Substitutions in an antibody Fv against a bacterial heavy-metal-associated domain

The surface this antibody covered was a largely helical patch on a bacterial heavy-metal-associated domain-containing protein, with two aromatic side chains beside a few charged ones. Every structure and binding outcome here was predicted, and none was measured.

Target: MVLTPAIAAAAPTVYEVRVDGLACPFCAYGIEKSLSAVEGVKKVEVDIASGLVTVTTADGASIGEPAIRQAVKDAGFAVRSIKTSNP

Starting Fv: VH: EVQLVESGGGLVQPGGSLRLSCAASGFTIYDHMIHWVRQAPGKGLEWVAYIIPKYNFPSYADSVKGRFTISADTSKNTAYLQMNSLRAEDTAVYYCARDNSHGTGYGSITIAYWGQGTLVTVSS VL: DIQMTQSPSSLSASVGDRVTITCRASQSSDFPVAWYQQKPGKAPKLLIYSDDILESGVPSRFSGSRSGTDFTLTISSLQPEDFATYYCQQMDDNFRWTFGQGTKVEIK

Predicted starting complex, target first:
């Protein structure tokens, strides 16, 4: 039996962004649009009830927190916190 | 290529109802804002409604609120405008339209892609 | 509700002229203005969004500006294909869209 080690693929980065003042579907749409325009972003999910915005990058992309803060600011909102993880 | 094709227009009597369809291709309506804009013969543009299908979030002009219902069926990639209690002043070409793909903030949310329109005539 | 009042409602101009169309909002707001061109029998075409940003493919002779509640569309050197009706548009505080009544630009 020959065990071939799995080659690790480049992984996405996940940002969990808490946003102040995110209270309506129009606002959620606006933030999603702004974040989706950031190069390297693959997916944006907004949970209006919690104010949590989840940003998933393309595999191996590095966008960093400053780009996320700017995109949220450009949409008219403020970041309360950002939590970064790799799944 | 982004395309929007309206259908369902026609002649209807005052008080009647009509449902317009907007079949989209080249993009997924789930990811966008879809508008209806109308233009009475010889007149200017009048915004009627939009929907954000992802959030099932509609908005209406005061002139149609309570009579018109915008909806979306993402499985068919199609938006609809149900028009009830029609009046003569509702006579217009009805355009389906999609928001802009780019930009940031509120300035990025503009109407960028338009269908060819469908004529609704409300007349006795 | 915001009401958008365009002036003039129509104008006549010659190829090469500088044309200016003004749109006035009834309320002060930070919401941006868009400009649209429409030719007879055709759907409108987005020209400018965010007050002054040209949509892709729009010639640089078109420009937009803002001063308070006054918004201006300028065509620096009118071309034959620019004879059309122009509309401004803004979003109100309730996230509803409002168009100006239109300005028809005709050949002199």

Numbering is sequential along each chain. Initially, both antibody chains surrounded the target's Phe26, while the heavy chain also covered its Pro25, Tyr29 and Glu32. Each candidate was built on and compared with the incumbent, the best design so far.

Candidate 1 combined heavy-chain Y55L with light-chain F95Y. Tyr55 had packed against target Pro25, Ala28, Tyr29 and Ile48 and hydrogen-bonded to Glu32, while Phe95 lay against target Phe26. With these substitutions, the Fv was predicted to fall far short of the incumbent. No reliable pose emerged. Leucine lacks tyrosine's ring and hydroxyl, a plausible cause, although F95Y may have contributed.

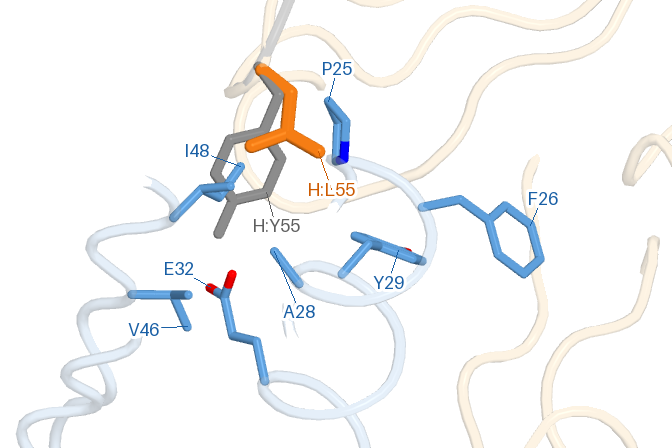
Heavy-chain Y55L overlaid on the incumbent's pose near target Pro25, Tyr29 and Glu32, with the old side chain gray, the new one orange and target residues blue. These views use one predicted model apiece and draw its polar contacts as dashes; the text counts only contacts that most of the models share.

Candidate 2 paired heavy-chain N100V with light-chain F95D. Asn100 had no stable target contact, and Phe95 packed against target Phe26. Predicted affinity was about unchanged. Val100 stayed uninvolved and Asp95 only grazed target Cys24 and Phe26. Heavy-chain Tyr50 and Tyr106 left Phe26, and Tyr55 left target Pro25. New contacts from heavy-chain Ser101 to target Lys33 and heavy-chain Thr104 to target Asp74 perhaps compensated.

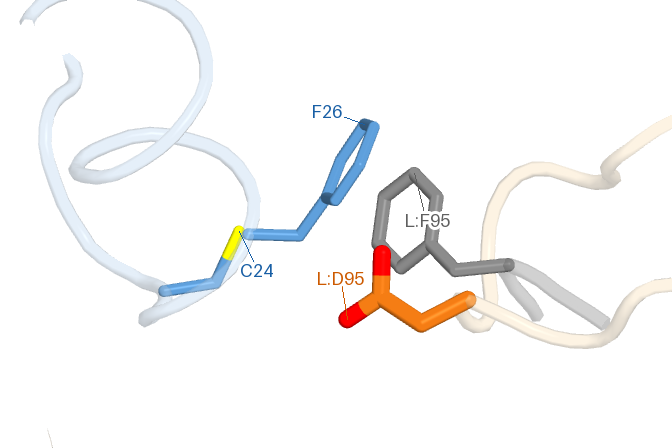
Light-chain F95D beside target Cys24 and Phe26.

Candidate 3 carried heavy-chain I52Y/F57Y. Ile52 had rested on target Phe26 and Tyr29, and Phe57 on target Pro25. This variant was modelled as a far weaker binder. It had no credible pose, possibly because a tyrosine at 52 crowded the two target rings, though the added hydroxyl at 57 could also have mattered.

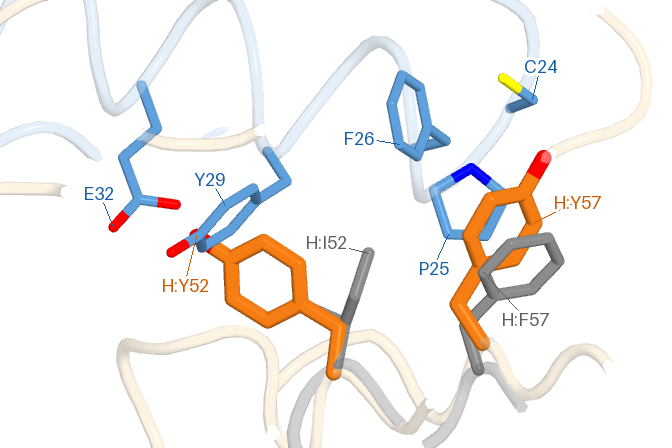
Heavy-chain I52Y/F57Y overlaid on the incumbent's pose near target Pro25, Phe26 and Tyr29.

Candidate 4 introduced heavy-chain K54N/F57V. Lys54 had formed a salt bridge with target Glu32, and Phe57 covered target Pro25. The pair was expected to leave binding far below the incumbent's. The complex could not be placed with confidence. Asparagine is uncharged and valine offers a proline less surface, so either loss could have been responsible.

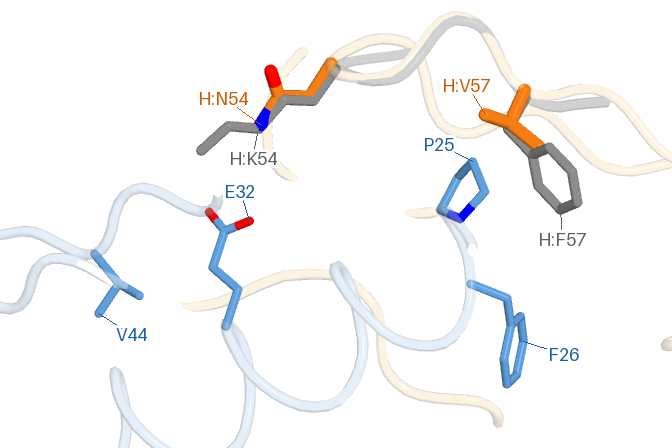
Heavy-chain K54N/F57V overlaid on the incumbent's pose near target Pro25 and Glu32.

Candidate 5 made heavy-chain Y55F/F57T. Both original rings had touched target Pro25, with Tyr55 also hydrogen-bonding to target Glu32. Computed affinity dropped sharply, and no dependable pose remained. Keeping a ring at 55 was evidently insufficient when its hydroxyl and the ring at 57 went together.

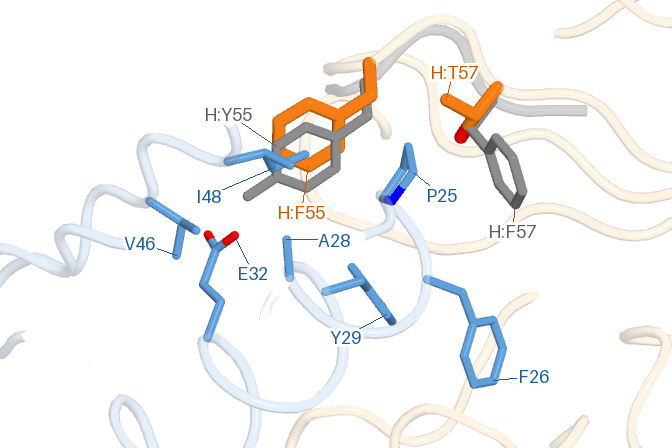
Heavy-chain Y55F/F57T overlaid on the incumbent's pose near target Pro25, Tyr29 and Glu32.

Candidate 6 tested heavy-chain H32Q/S108H. His32 had brushed target Tyr29 and Lys33, while Ser108 made no lasting contact. The variant was predicted to bind about as well as the incumbent. Gln32 hydrogen-bonded to target Lys33 and His108 stayed disengaged. An exposed hydrogen bond competes with water, which may explain the lack of gain.

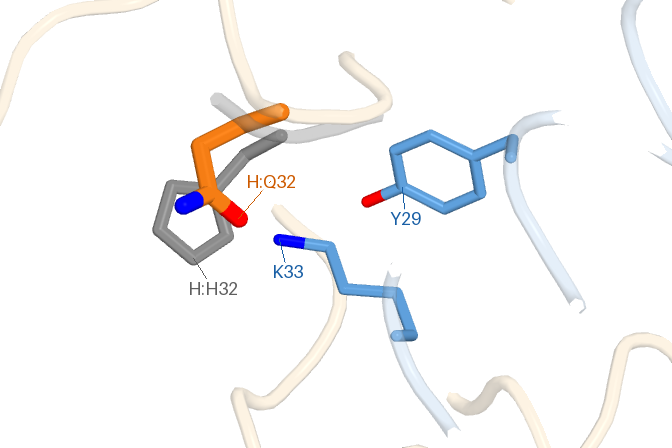
Heavy-chain H32Q beside target Tyr29 and Lys33.

Candidate 7 carried heavy-chain D31N/M33I. Asp31 had skimmed target Tyr29, and Met33 packed against target Phe26 and Tyr29, with a backbone hydrogen bond to the latter. With both included, modelled binding tracked the incumbent closely. Ile33 kept the packing without that bond, Asn31 gained a backbone hydrogen bond to target Lys33, and heavy-chain Ser101 also reached Lys33. Another hydrophobic side chain apparently served at 33.

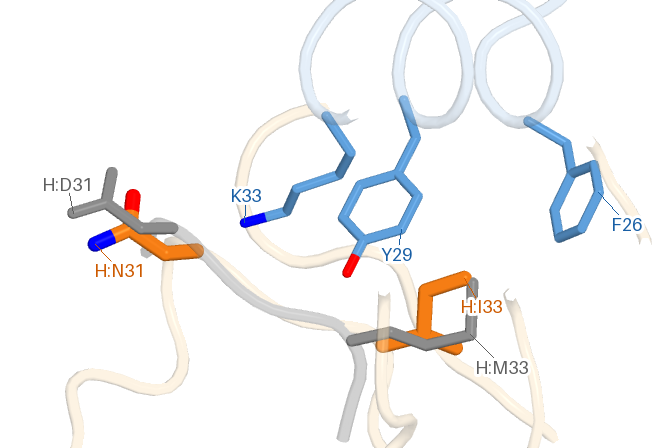
Heavy-chain D31N/M33I beside target Phe26, Tyr29 and Lys33.

Candidate 8 made heavy-chain Y55I/I109Y. Tyr55 had spanned target Pro25, Ala28, Tyr29, Glu32 and Ile48, and Ile109 sat against target Phe26. Predicted affinity was much lower, without a trustworthy pose. Every replacement of Tyr55 had now accompanied a large loss, which suggested it mattered, though none was tested alone. Extra bulk at 109 was another suspect.

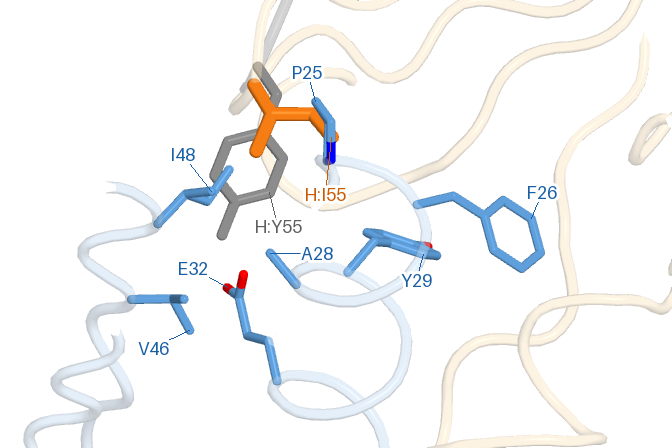
Heavy-chain Y55I overlaid on the incumbent's pose near target Pro25, Tyr29 and Glu32.

Candidate 9 introduced heavy-chain Y50R/I52V. Both original residues had packed against target Phe26, and Ile52 also against target Tyr29. The variant was computed to be a much poorer binder. Its placement was unresolved. Putting a charge beside Phe26 while trimming a hydrophobic neighbour probably spoiled the greasy pocket around that ring.

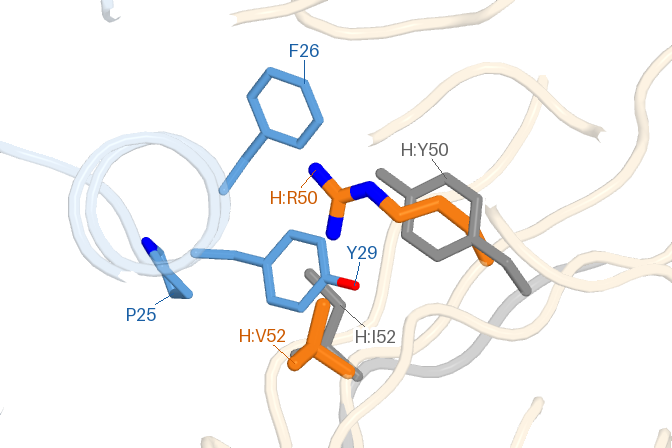
Heavy-chain Y50R/I52V near target Pro25, Phe26 and Tyr29.

Candidate 10 tested heavy-chain D99G/T104W. Asp99 had packed against and hydrogen-bonded to target Tyr29, while Thr104 lightly touched target Ser34 and Asp74. With this pair, the Fv was predicted to underperform badly. No convincing pose was found. Glycine removed the carboxylate, and tryptophan may have been too large beside the target helix.

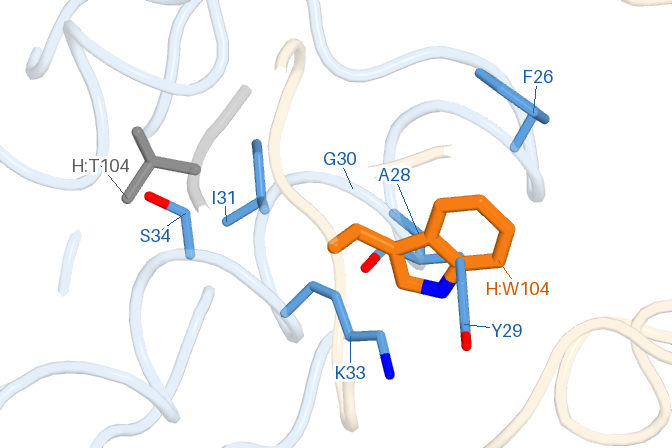
Heavy-chain T104W overlaid on the incumbent's pose near target Gly30, Lys33 and Ser34.

Candidate 11 carried heavy-chain Y50F/Y106Q. Both tyrosines had lain against target Phe26. Predicted affinity rose, and this became the incumbent. Phe50 still packed on Phe26, while Gln106 only brushed target Asp74, Ala75 and Gly76. Dropping a hydroxyl beside a hydrophobic ring, or relieving crowding, could have helped, but the contacts did not single out either substitution.

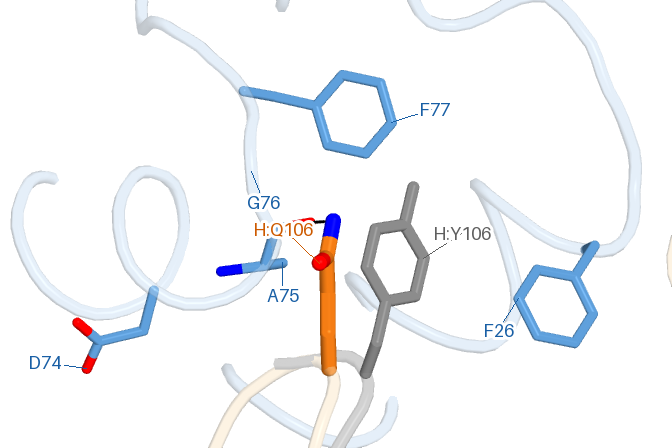
Heavy-chain Y106Q near target Phe26, Asp74, Ala75 and Gly76.

Candidate 12 added heavy-chain M33I/N100Q. Met33 had packed against target Phe26 and Tyr29, with its backbone bonded to Tyr29, and Asn100 had no consistent contact. The variant was modelled as a roughly equal binder. Ile33 again preserved the packing but not the bond, Gln100 stayed clear, and heavy-chain Ser101 met target Lys33. Hydrophobic coverage seemed to be what counted at 33.

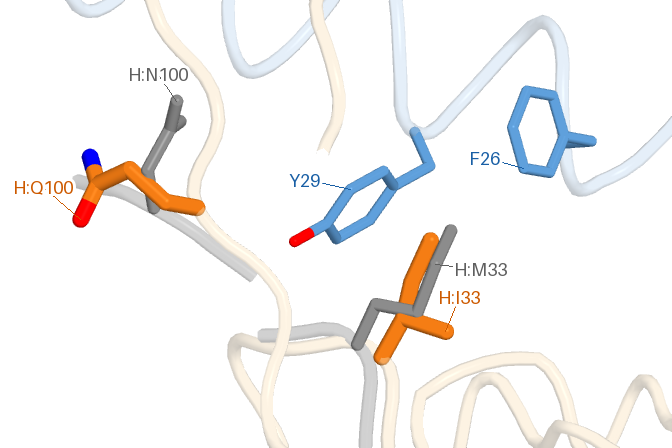
Heavy-chain M33I/N100Q with target Phe26 and Tyr29.

Candidate 13 made heavy-chain F57V/N100D. Phe57 had covered target Pro25, while Asn100 had no regular partner. With these included, predicted binding fell below the incumbent's. Val57 still touched Pro25 and Asp100 made no stable contact, though heavy-chain Ser101 reached target Lys33. Valine probably covered the proline less well, but the new charge at 100 could not be excluded.

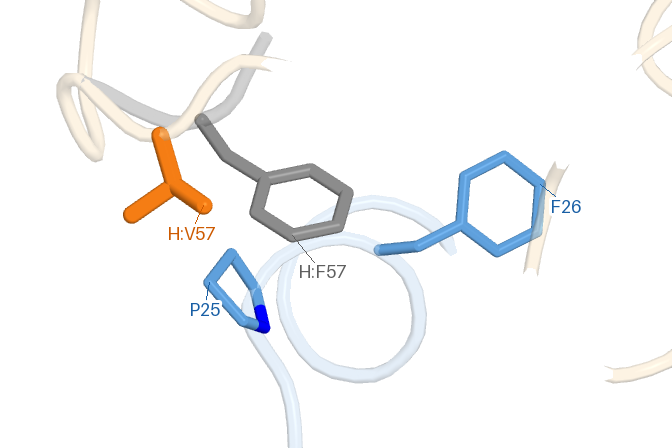
Heavy-chain F57V beside target Pro25 and Phe26.

Candidate 14 introduced heavy-chain D99Y/N100Q. Asp99 had hydrogen-bonded to and packed against target Tyr29, and Asn100 was not steadily engaged. Computed affinity was far lower. Tyr99 kept both kinds of contact and Gln100 gained none, so the contacts did not explain the drop. Since N100Q had been tolerated in candidate 12, suspicion fell on D99Y, perhaps through losing a negative charge near target Lys33.

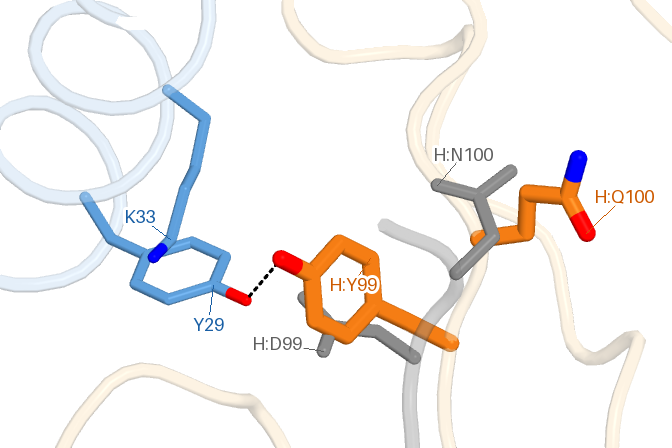
Heavy-chain D99Y/N100Q with target Tyr29 and Lys33.

Candidate 15 combined heavy-chain G107R with light-chain F95P. Gly107 had no persistent contact, and Phe95 now packed against target Cys24 and Phe26. The variant was predicted to be a stronger binder and took over as incumbent. Pro95 kept the Phe26 contact, while Arg107 found no steady partner. Heavy-chain Gln106 moved onto Phe26 as Phe50 left it, and heavy-chain Ser101 touched target Lys33. Both substitutions could have stiffened their loops, though the contacts offered no clear explanation.

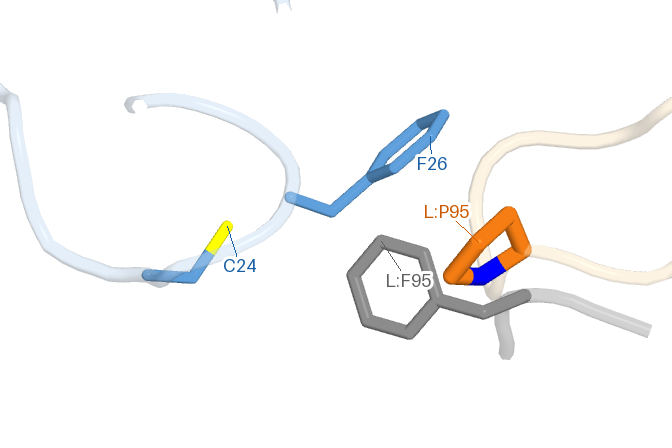
Light-chain F95P beside target Cys24 and Phe26.

Candidate 16 added heavy-chain T104V/G105Y. Thr104 had grazed target Ser34 and Asp74, and Gly105 had grazed target Gly30, Ser34 and Ala75. With this pair, the Fv was predicted to outbind the incumbent, and both were kept. Val104 packed against target Gly30, Lys33, Ser34 and Ala75, whereas Tyr105 only skimmed Asp74. Heavy-chain Asp99 gained a salt bridge and Asn100 a backbone hydrogen bond to Lys33, replacing contacts from heavy-chain Asp31 and Ser101. Heavy-chain Arg107 bonded backbone to backbone with Asp74, and Gln106 left target Phe26. The loop apparently reseated, with valine suiting the helix's small side chains, although neither substitution was isolated.

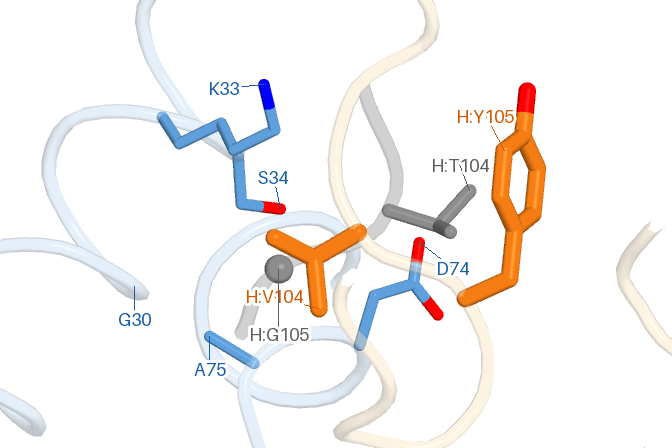
Heavy-chain T104V/G105Y beside target Gly30, Lys33, Ser34, Asp74 and Ala75.

The best design overall was candidate 16, carrying heavy-chain Y50F/T104V/G105Y/Y106Q/G107R and light-chain F95P. It had a confidently modelled interface and was predicted to bind far better than the starting Fv.

Final Fv: VH: EVQLVESGGGLVQPGGSLRLSCAASGFTIYDHMIHWVRQAPGKGLEWVAFIIPKYNFPSYADSVKGRFTISADTSKNTAYLQMNSLRAEDTAVYYCARDNSHGVYQRSITIAYWGQGTLVTVSS VL: DIQMTQSPSSLSASVGDRVTITCRASQSSDFPVAWYQQKPGKAPKLLIYSDDILESGVPSRFSGSRSGTDFTLTISSLQPEDFATYYCQQMDDNPRWTFGQGTKVEIK

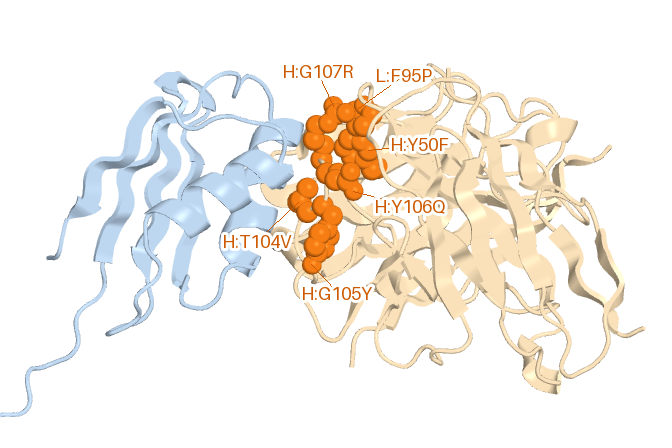
The whole final complex, with the target pale blue, the binder pale orange and side chains that differ from the start as orange spheres.

The predictions favored a hydrophobic enclosure for target Phe26, built from heavy-chain Met33 (or isoleucine), Phe50, Ile52 and Ile109 and light-chain Met91 and Pro95. They favored keeping heavy-chain Tyr55 and Phe57 over target Pro25, heavy-chain Lys54 opposite target Glu32, and heavy-chain Asp99 against target Tyr29 and Lys33. The best design extended this with a compact hydrophobic residue at heavy-chain 104 and a heavy-chain Arg107 backbone bond to target Asp74.

Because substitutions came in pairs, the warnings were inferences. The predictions argued against replacing heavy-chain Lys54, Tyr55, Phe57 or Asp99, putting a positive charge at heavy-chain 50, or forcing large aromatics into heavy-chain 52, 104 or 109.